Designing a helical minibinder against a Bacillaceae acyl carrier protein

The site on this acyl carrier protein from Bacillaceae mixes acidic side chains with aromatic and aliphatic ones. A binder has to cover the greasy patches without stranding the carboxylates between them, since a charge stripped of water and left without a partner is costly. All the structures and binding outcomes here are computed predictions, not measurements.

The target sequence: MTNSQKIKEVLVQLKTEVQTIDSDASWGKAIEKHDLILIGENFNKIDSIEFCHSLKEIHNIDISYGDLLQIIPTLCDSLNMKNEPAFFGEDTSKLAGYYIELF

The starting binder, 92 residues long: NAPKVLLQLSDLKIFIASLLLDVEAGELTPDVKEKIKAVGQTKFELEQDVAFVSGEIRKKGESPEKVAALEKHLAHAQALFAKLEKAADAAN

Here is the predicted structure of the unmutated complex.
Amino acid sequence: MTNSQKIKEVLVQLKTEVQTIDSDASWGKAIEKHDLILIGENFNKIDSIEFCHSLKEIHNIDISYGDLLQIIPTLCDSLNMKNEPAFFGEDTSKLAGYYIELF
Amino acid sequence: NAPKVLLQLSDLKIFIASLLLDVEAGELTPDVKEKIKAVGQTKFELEQDVAFVSGEIRKKGESPEKVAALEKHLAHAQALFAKLEKAADAAN
Repeated sequence: MTNSQKIKEVLVQLKTEVQTIDSDASWGKAIEKHDLILIGENFNKIDSIEFCHSLKEIHNIDISYGDLLQIIPTLCDSLNMKNEPAFFGEDTSKLAGYYIELF
Repeated sequence: NAPKVLLQLSDLKIFIASLLLDVEAGELTPDVKEKIKAVGQTKFELEQDVAFVSGEIRKKGESPEKVAALEKHLAHAQALFAKLEKAADAAN
């Protein structure tokens, strides 16, 4: 199984599990399970560097941050998930990361 | 408040990770050095914000999960910034 397919399966798992968050306690459990901070008003967003960390440490998927950034748009499109690019200040020529909306 | 500080910590970590990629690619330019200094100052300011917001949450007897998330998120940023500093020192 390719790293891209493994990462896609992790996104599907996250999408399913975070929709069940209904309290600070269940939010804290999800954070601890994936070692991944869930942000946003609905606890539905992750950032790309936290995702990279979780993939490596929890899911044993060894991918560089640079390689992860290359595949995030394609993975999100295939899952009908939104993402937002993040840039360092006003320099839009250089992608710094993504925010991924899990739902 | 906690959601705002968590978002600011995410931005900080993304920017640190981006700078680390630059340094590892051999791009330790004066502009990159100045950005490292700027994110270091932002990290310091957010350390103070986390301490303040966590203190307020504790005083009110509110969500220990929010305090834990703030502290974990900050610890990740601190570790990532330490990696950036080490990489920048090695490249100098």

The binder's first helix lies across the target's Asp47, Ile49, Glu50, Tyr65, Phe88 and Tyr99. Its second helix also reaches Phe88, while its third helix and the preceding loop face the target's Asp24, Trp27, Asp35 and Ile37. Each round makes one mutation in the incumbent, the best binder so far.

The first round changes isoleucine 14 to methionine, in the first helix. In terms of predicted binding, this is neither a gain nor a loss, and the incumbent stays. The isoleucine rests against the target's Asp47, Ala86, Ala96 and Tyr99; methionine keeps these and adds Ile49 and Gly97. A flexible nonpolar chain seems to fit, but its extra reach buys nothing.

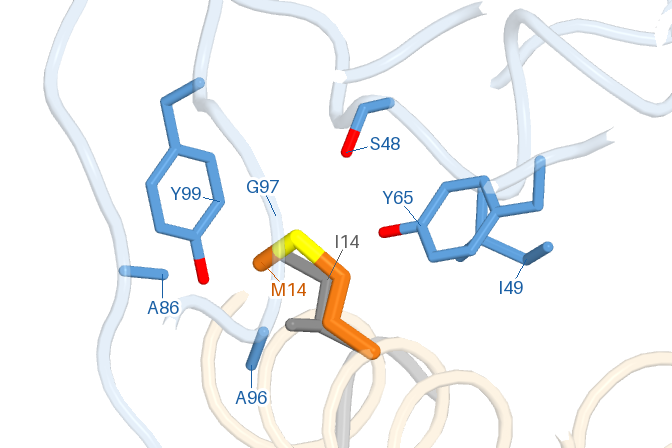
Isoleucine 14 to methionine near the target's Ile49, Ala86, Ala96 and Tyr99, with the old side chain gray, the new one orange and target residues blue. These views use one predicted model apiece and draw its polar contacts as dashes; only those that persist from model to model count as bonds in the text.

Next comes serine 10 to glutamine, a turn earlier on that helix. With it, modelled binding appears greatly diminished. Serine hydrogen-bonds to the target's Asp47 and nestles against Tyr99. Glutamine touches both but loses the bond, and the binder's Asp11 loses its backbone hydrogen bond to Tyr99. The longer chain probably unsettles a close fit.

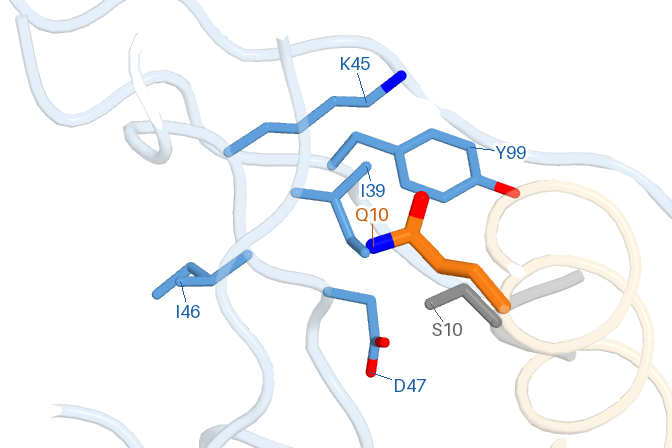
Serine 10 to glutamine, with the target's Ile39, Asp47 and Tyr99.

With leucine 21 to tyrosine, the binder is predicted to underperform the incumbent by a wide margin. Leucine, late in the first helix, lies on the target's Tyr65 and Gly66, whereas tyrosine finds no stable contact with the target. The rigid ring may be hard to accommodate here.

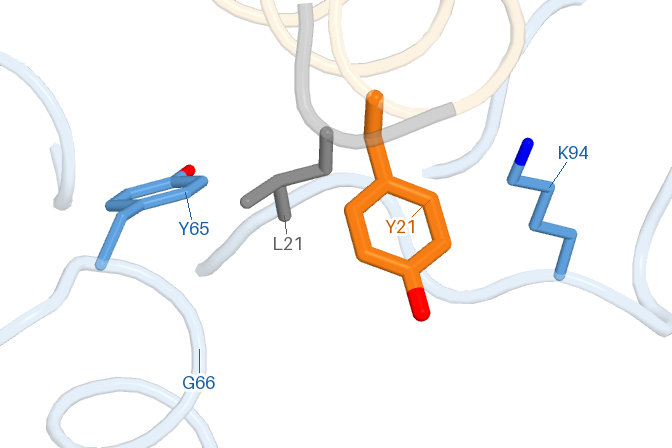
Leucine 21 to tyrosine, with the target's Tyr65, Gly66 and Lys94.

In the serine 10 to isoleucine variant, the computed bond with the target is far weaker than the incumbent's. Isoleucine adds nonpolar contact with the target's Ile37 and Ile39, but has no hydroxyl to offer Asp47, and the backbone bond from the binder's Asp11 to Tyr99 goes again. The added surface apparently cannot pay for those losses.

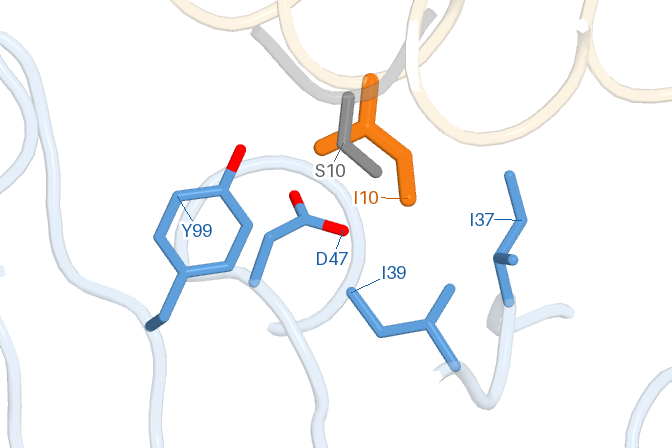
Serine 10 to isoleucine, with the target's Ile37, Ile39, Asp47 and Tyr99.

Glutamate 65 to isoleucine modifies the third helix, and predicted affinity probably falls. The glutamate sits near the like charge of the target's Asp24, but also lies against Asp24, Ala25 and Trp27. Isoleucine touches only Gly28, and the binder's Ser63 loses its hydrogen bond to Asp24. If so, relieving the repulsion may be worth less than the contacts surrendered.

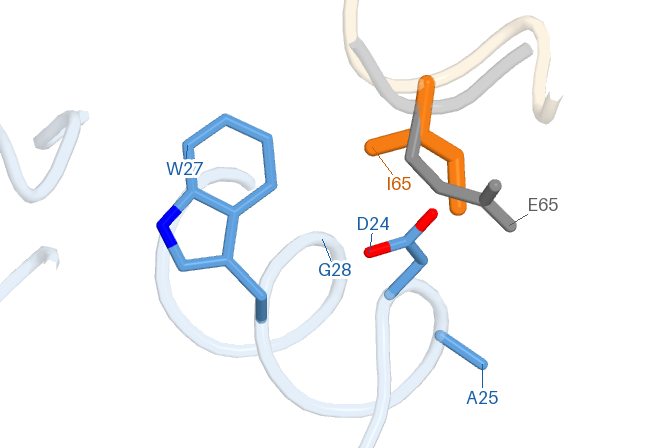
Glutamate 65 to isoleucine, with the target's Asp24, Ala25, Trp27 and Gly28.

Phenylalanine 15 to glutamine, in the first helix, leaves predicted binding level with the incumbent's, and is not kept. The ring touches the target's Phe87, Phe88 and Ala96, and glutamine retains only Phe88. The aromatic cluster seems to contribute less than its appearance suggests.

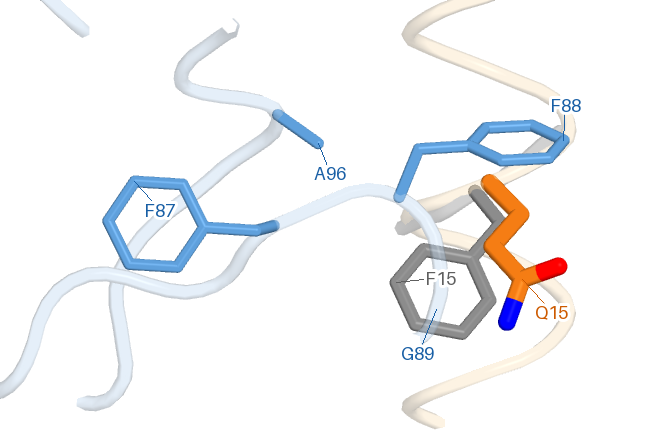
Phenylalanine 15 to glutamine, with the target's Phe87, Phe88 and Ala96.

In the presence of leucine 6 to lysine, modelled binding is probably diminished. Both side chains, early in the first helix, lie against the target's Trp27, but in the variant the binder's Glu65 comes away from that ring. Leucine may make the better seat for an indole, though the evidence is tentative.

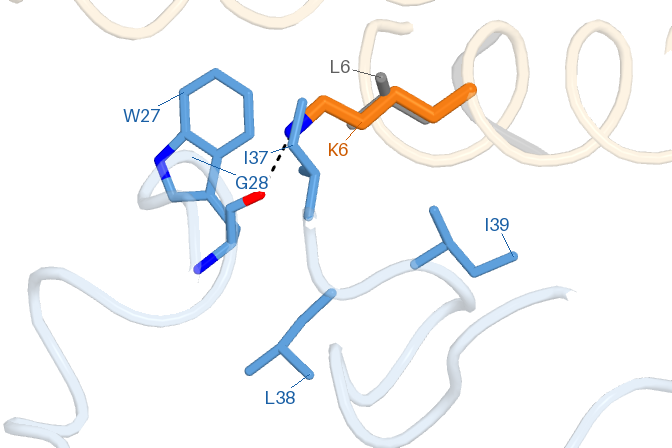
Leucine 6 to lysine, with the target's Trp27, Ile37 and Ile39.

Given isoleucine 14 to glutamate, the binder is expected to fall far short of the incumbent. Glutamate gains hydrogen bonds to the target's Ser48, but leaves Ala86 and Tyr99 and brings its charge close to Asp47. Since methionine is tolerated, the likely trouble is a carboxylate in a largely nonpolar spot beside another acid.

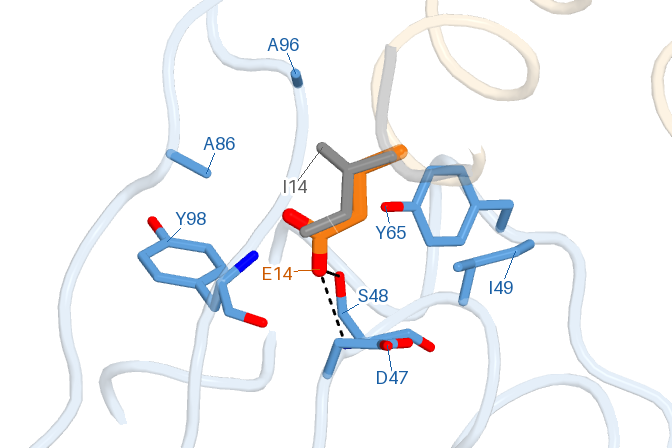
Isoleucine 14 to glutamate, with the target's Asp47, Ser48, Ala86 and Ala96.

The serine 10 to aspartate variant is predicted to hold the target far more weakly than the incumbent does. Aspartate touches the target's Ile39 and Tyr99, but replaces the hydrogen bond to Asp47 with a meeting of like charges. The binder's Leu6 also leaves the target's Trp27. A short polar chain is evidently not enough, presumably because Asp47 needs a donor.

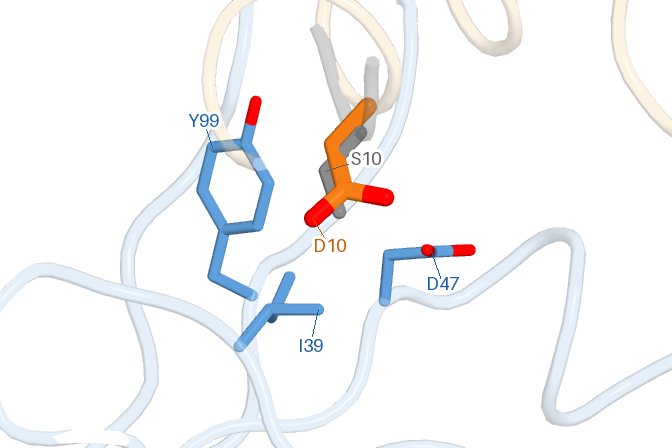
Serine 10 to aspartate, with the target's Ile39, Asp47 and Tyr99.

Alanine 17 to lysine lengthens a side chain on the first helix, and predicted affinity rises. This design becomes the incumbent. Lysine lies on the target's Ile49 and Tyr65, just as alanine does, and some contacts elsewhere lapse, including that of the binder's Leu21 with Tyr65. The contacts alone do not explain the gain. Plausibly the methylenes cover the nonpolar patch while the amine suits the site's acidic character.

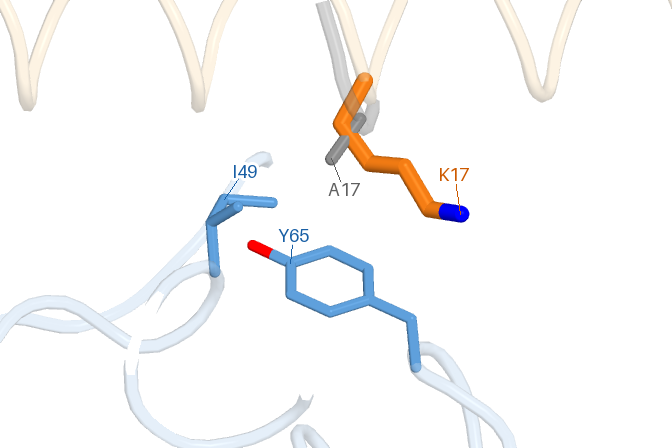
Alanine 17 to lysine, with the target's Ile49 and Tyr65.

For predicted binding, phenylalanine 15 to leucine is neither a step forward nor a step back, so phenylalanine stays. In the present incumbent the ring touches only the target's Phe88, and leucine does likewise. That contact does not seem to require an aromatic partner.

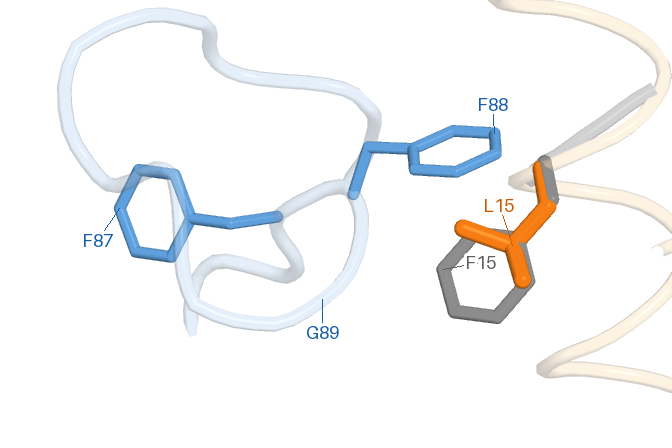
Phenylalanine 15 to leucine, with the target's Phe87, Phe88 and Gly89.

With leucine 7 to phenylalanine, modelled binding appears unaffected, and leucine is retained. Either residue lays nonpolar surface from the first helix against the target's Tyr99. The ring finds no additional partner.

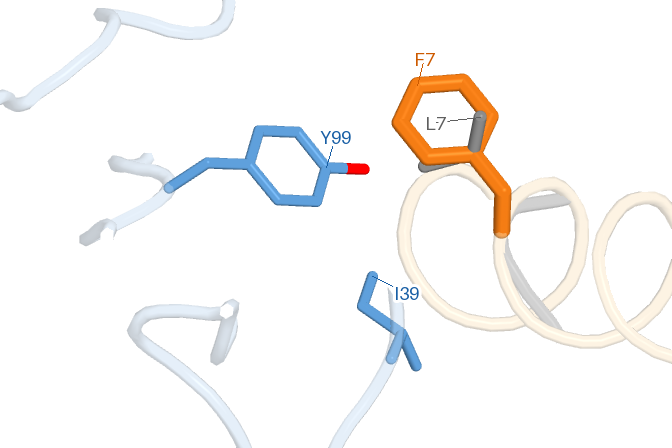
Leucine 7 to phenylalanine, with the target's Ile39 and Tyr99.

Carrying histidine 76 to arginine, the binder is predicted to outperform the incumbent, and replaces it. From the third helix, histidine makes a hydrogen bond to the target's Glu50. Arginine forms salt bridges with both Glu50 and Asp35, and hydrogen-bonds to His53 and the backbone of Asp35. Its length and its charged, donor-rich guanidinium probably let it span acids that histidine cannot.

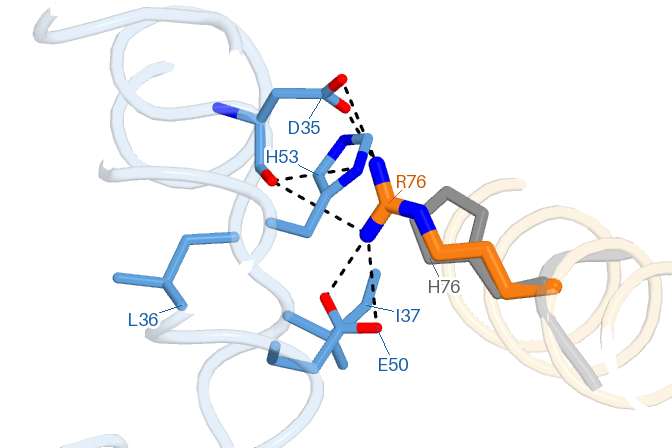
Histidine 76 to arginine, with the target's Asp35, Glu50 and His53.

In the lysine 13 to tryptophan variant, the computed interaction is weaker than in the incumbent. This first-helix lysine now forms salt bridges with the target's Asp47 and Glu50. Tryptophan touches both and hydrogen-bonds to Asp47, but is neutral, and the binder's Arg76 loses part of its hold on the target's Asp35 and His53. Bulk seems a poor substitute for charge here.

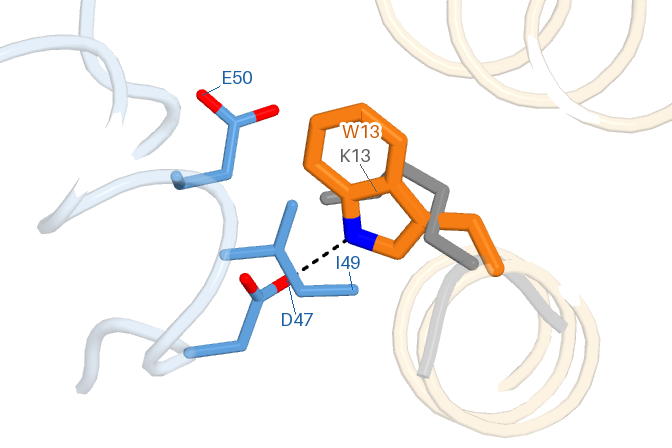
Lysine 13 to tryptophan, with the target's Asp47, Ile49 and Glu50.

Phenylalanine 15 to tyrosine adds a hydroxyl, and predicted affinity holds steady, leaving the incumbent in place. The ring still touches the target's Phe88, and the hydroxyl makes no bond to the target. Like glutamine and leucine before it, tyrosine suggests a permissive position.

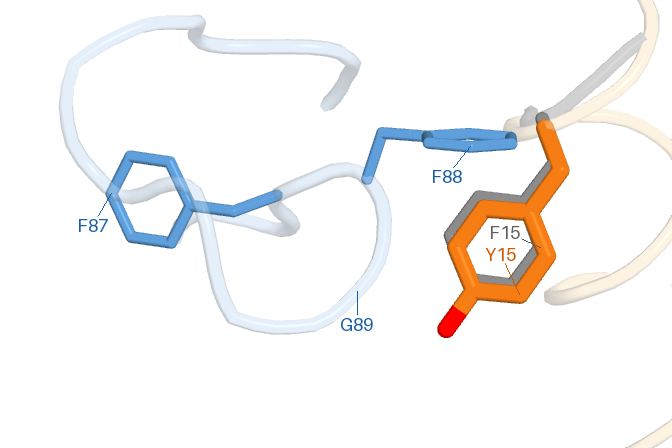
Phenylalanine 15 to tyrosine, with the target's Phe87, Phe88 and Gly89.

Serine 63 to valine, in the loop before the third helix, is a step backward in predicted binding. Valine still touches the target's Asp24 but cannot hydrogen-bond to it as serine does, and the binder's Glu65 slips off the target's Trp27. The hydroxyl probably helps anchor this end of the interface.

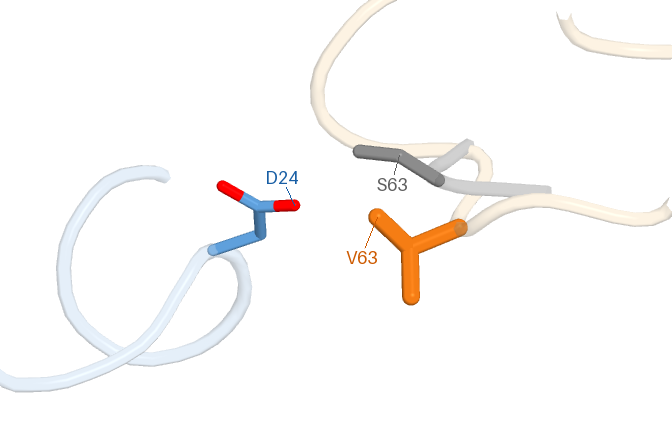
Serine 63 to valine, with the target's Asp24.

In the presence of leucine 19 to isoleucine, modelled binding appears unchanged, so leucine stays. Both isomers reach from the first helix to the target's Phe88, which seems indifferent to where the chain branches.

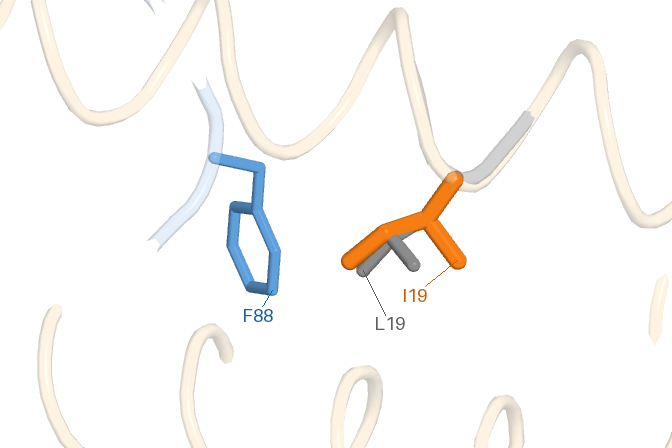
Leucine 19 to isoleucine, with the target's Phe88.

With serine 10 to leucine, the binder is predicted to perform far below the incumbent. Leucine reaches the target's Ile37 and Ile39, but the hydrogen bond to Asp47 is lost, as is the salt bridge from the binder's Lys13 to that aspartate. Every replacement here is larger than serine and loses its hydrogen bond, so size and bonding cannot be separated as causes.

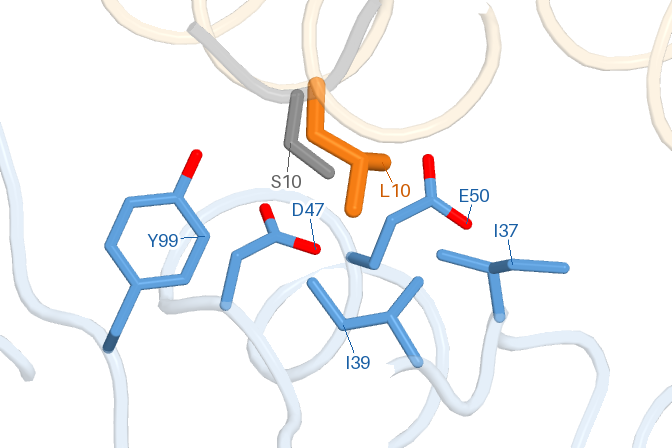
Serine 10 to leucine, with the target's Ile37, Ile39, Asp47 and Tyr99.

In the lysine 17 to glutamate variant, predicted binding is weaker than the incumbent's. Glutamate lies on the same target residues, Ile49 and Tyr65, so the contacts do not account for the difference. With lysine ahead of both alanine and glutamate, a preference for positive charge is a reasonable inference, although no salt bridge appears.

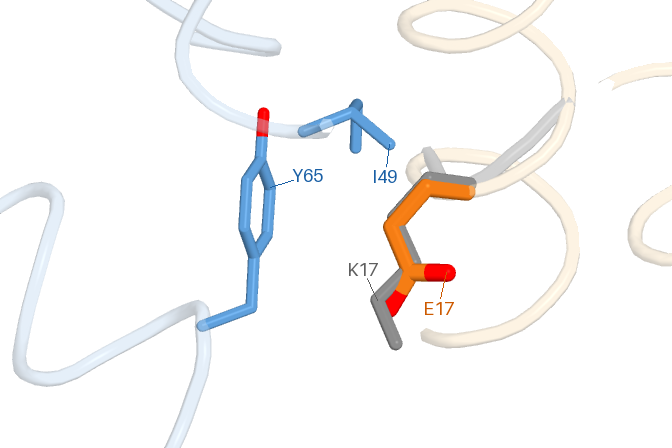
Lysine 17 to glutamate, with the target's Ile49 and Tyr65.

The best design overall carries alanine 17 to lysine and histidine 76 to arginine. It is predicted to bind far better than the starting binder, and its interface is modelled with confidence.

Its sequence: NAPKVLLQLSDLKIFIKSLLLDVEAGELTPDVKEKIKAVGQTKFELEQDVAFVSGEIRKKGESPEKVAALEKHLARAQALFAKLEKAADAAN

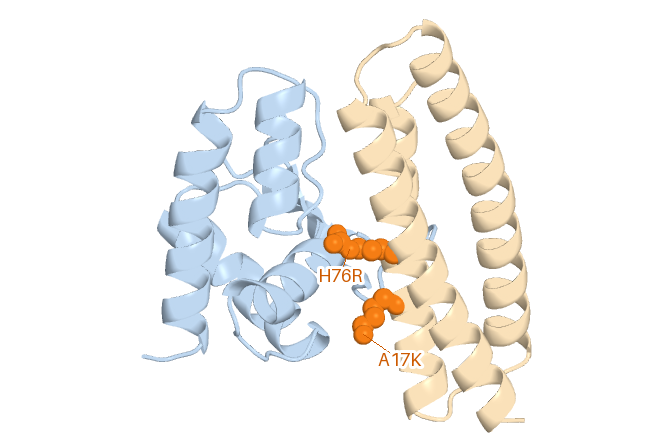
The final complex, with the target pale blue, the binder pale orange and the side chains that differ from the start as orange spheres.

What the predictions favor against this target is positive charge and well-placed hydroxyls around a nonpolar center. On the binder, they favor arginine at 76 to span the target's Asp35 and Glu50, lysine at 13 to pair with Asp47 and Glu50, and lysine at 17 over Ile49 and Tyr65. They strongly favor the small serine at binder position 10, bonded to the target's Asp47, and also serine at 63, bonded to Asp24. Binder position 14 is best kept nonpolar, as isoleucine or methionine, and leucine 6 and glutamate 65 are probably worth keeping against the target's Trp27.

Binder position 15 tolerates varied side chains, and 7 and 19 accept the nonpolar swaps tried, all without predicted gain. The things to avoid are acids at binder positions 10, 14 and 17, anything bulkier than serine at 10, valine at 63, tryptophan at 13 and tyrosine at 21. In these models, extra nonpolar contact does not make up for leaving one of the target's carboxylates without its partner.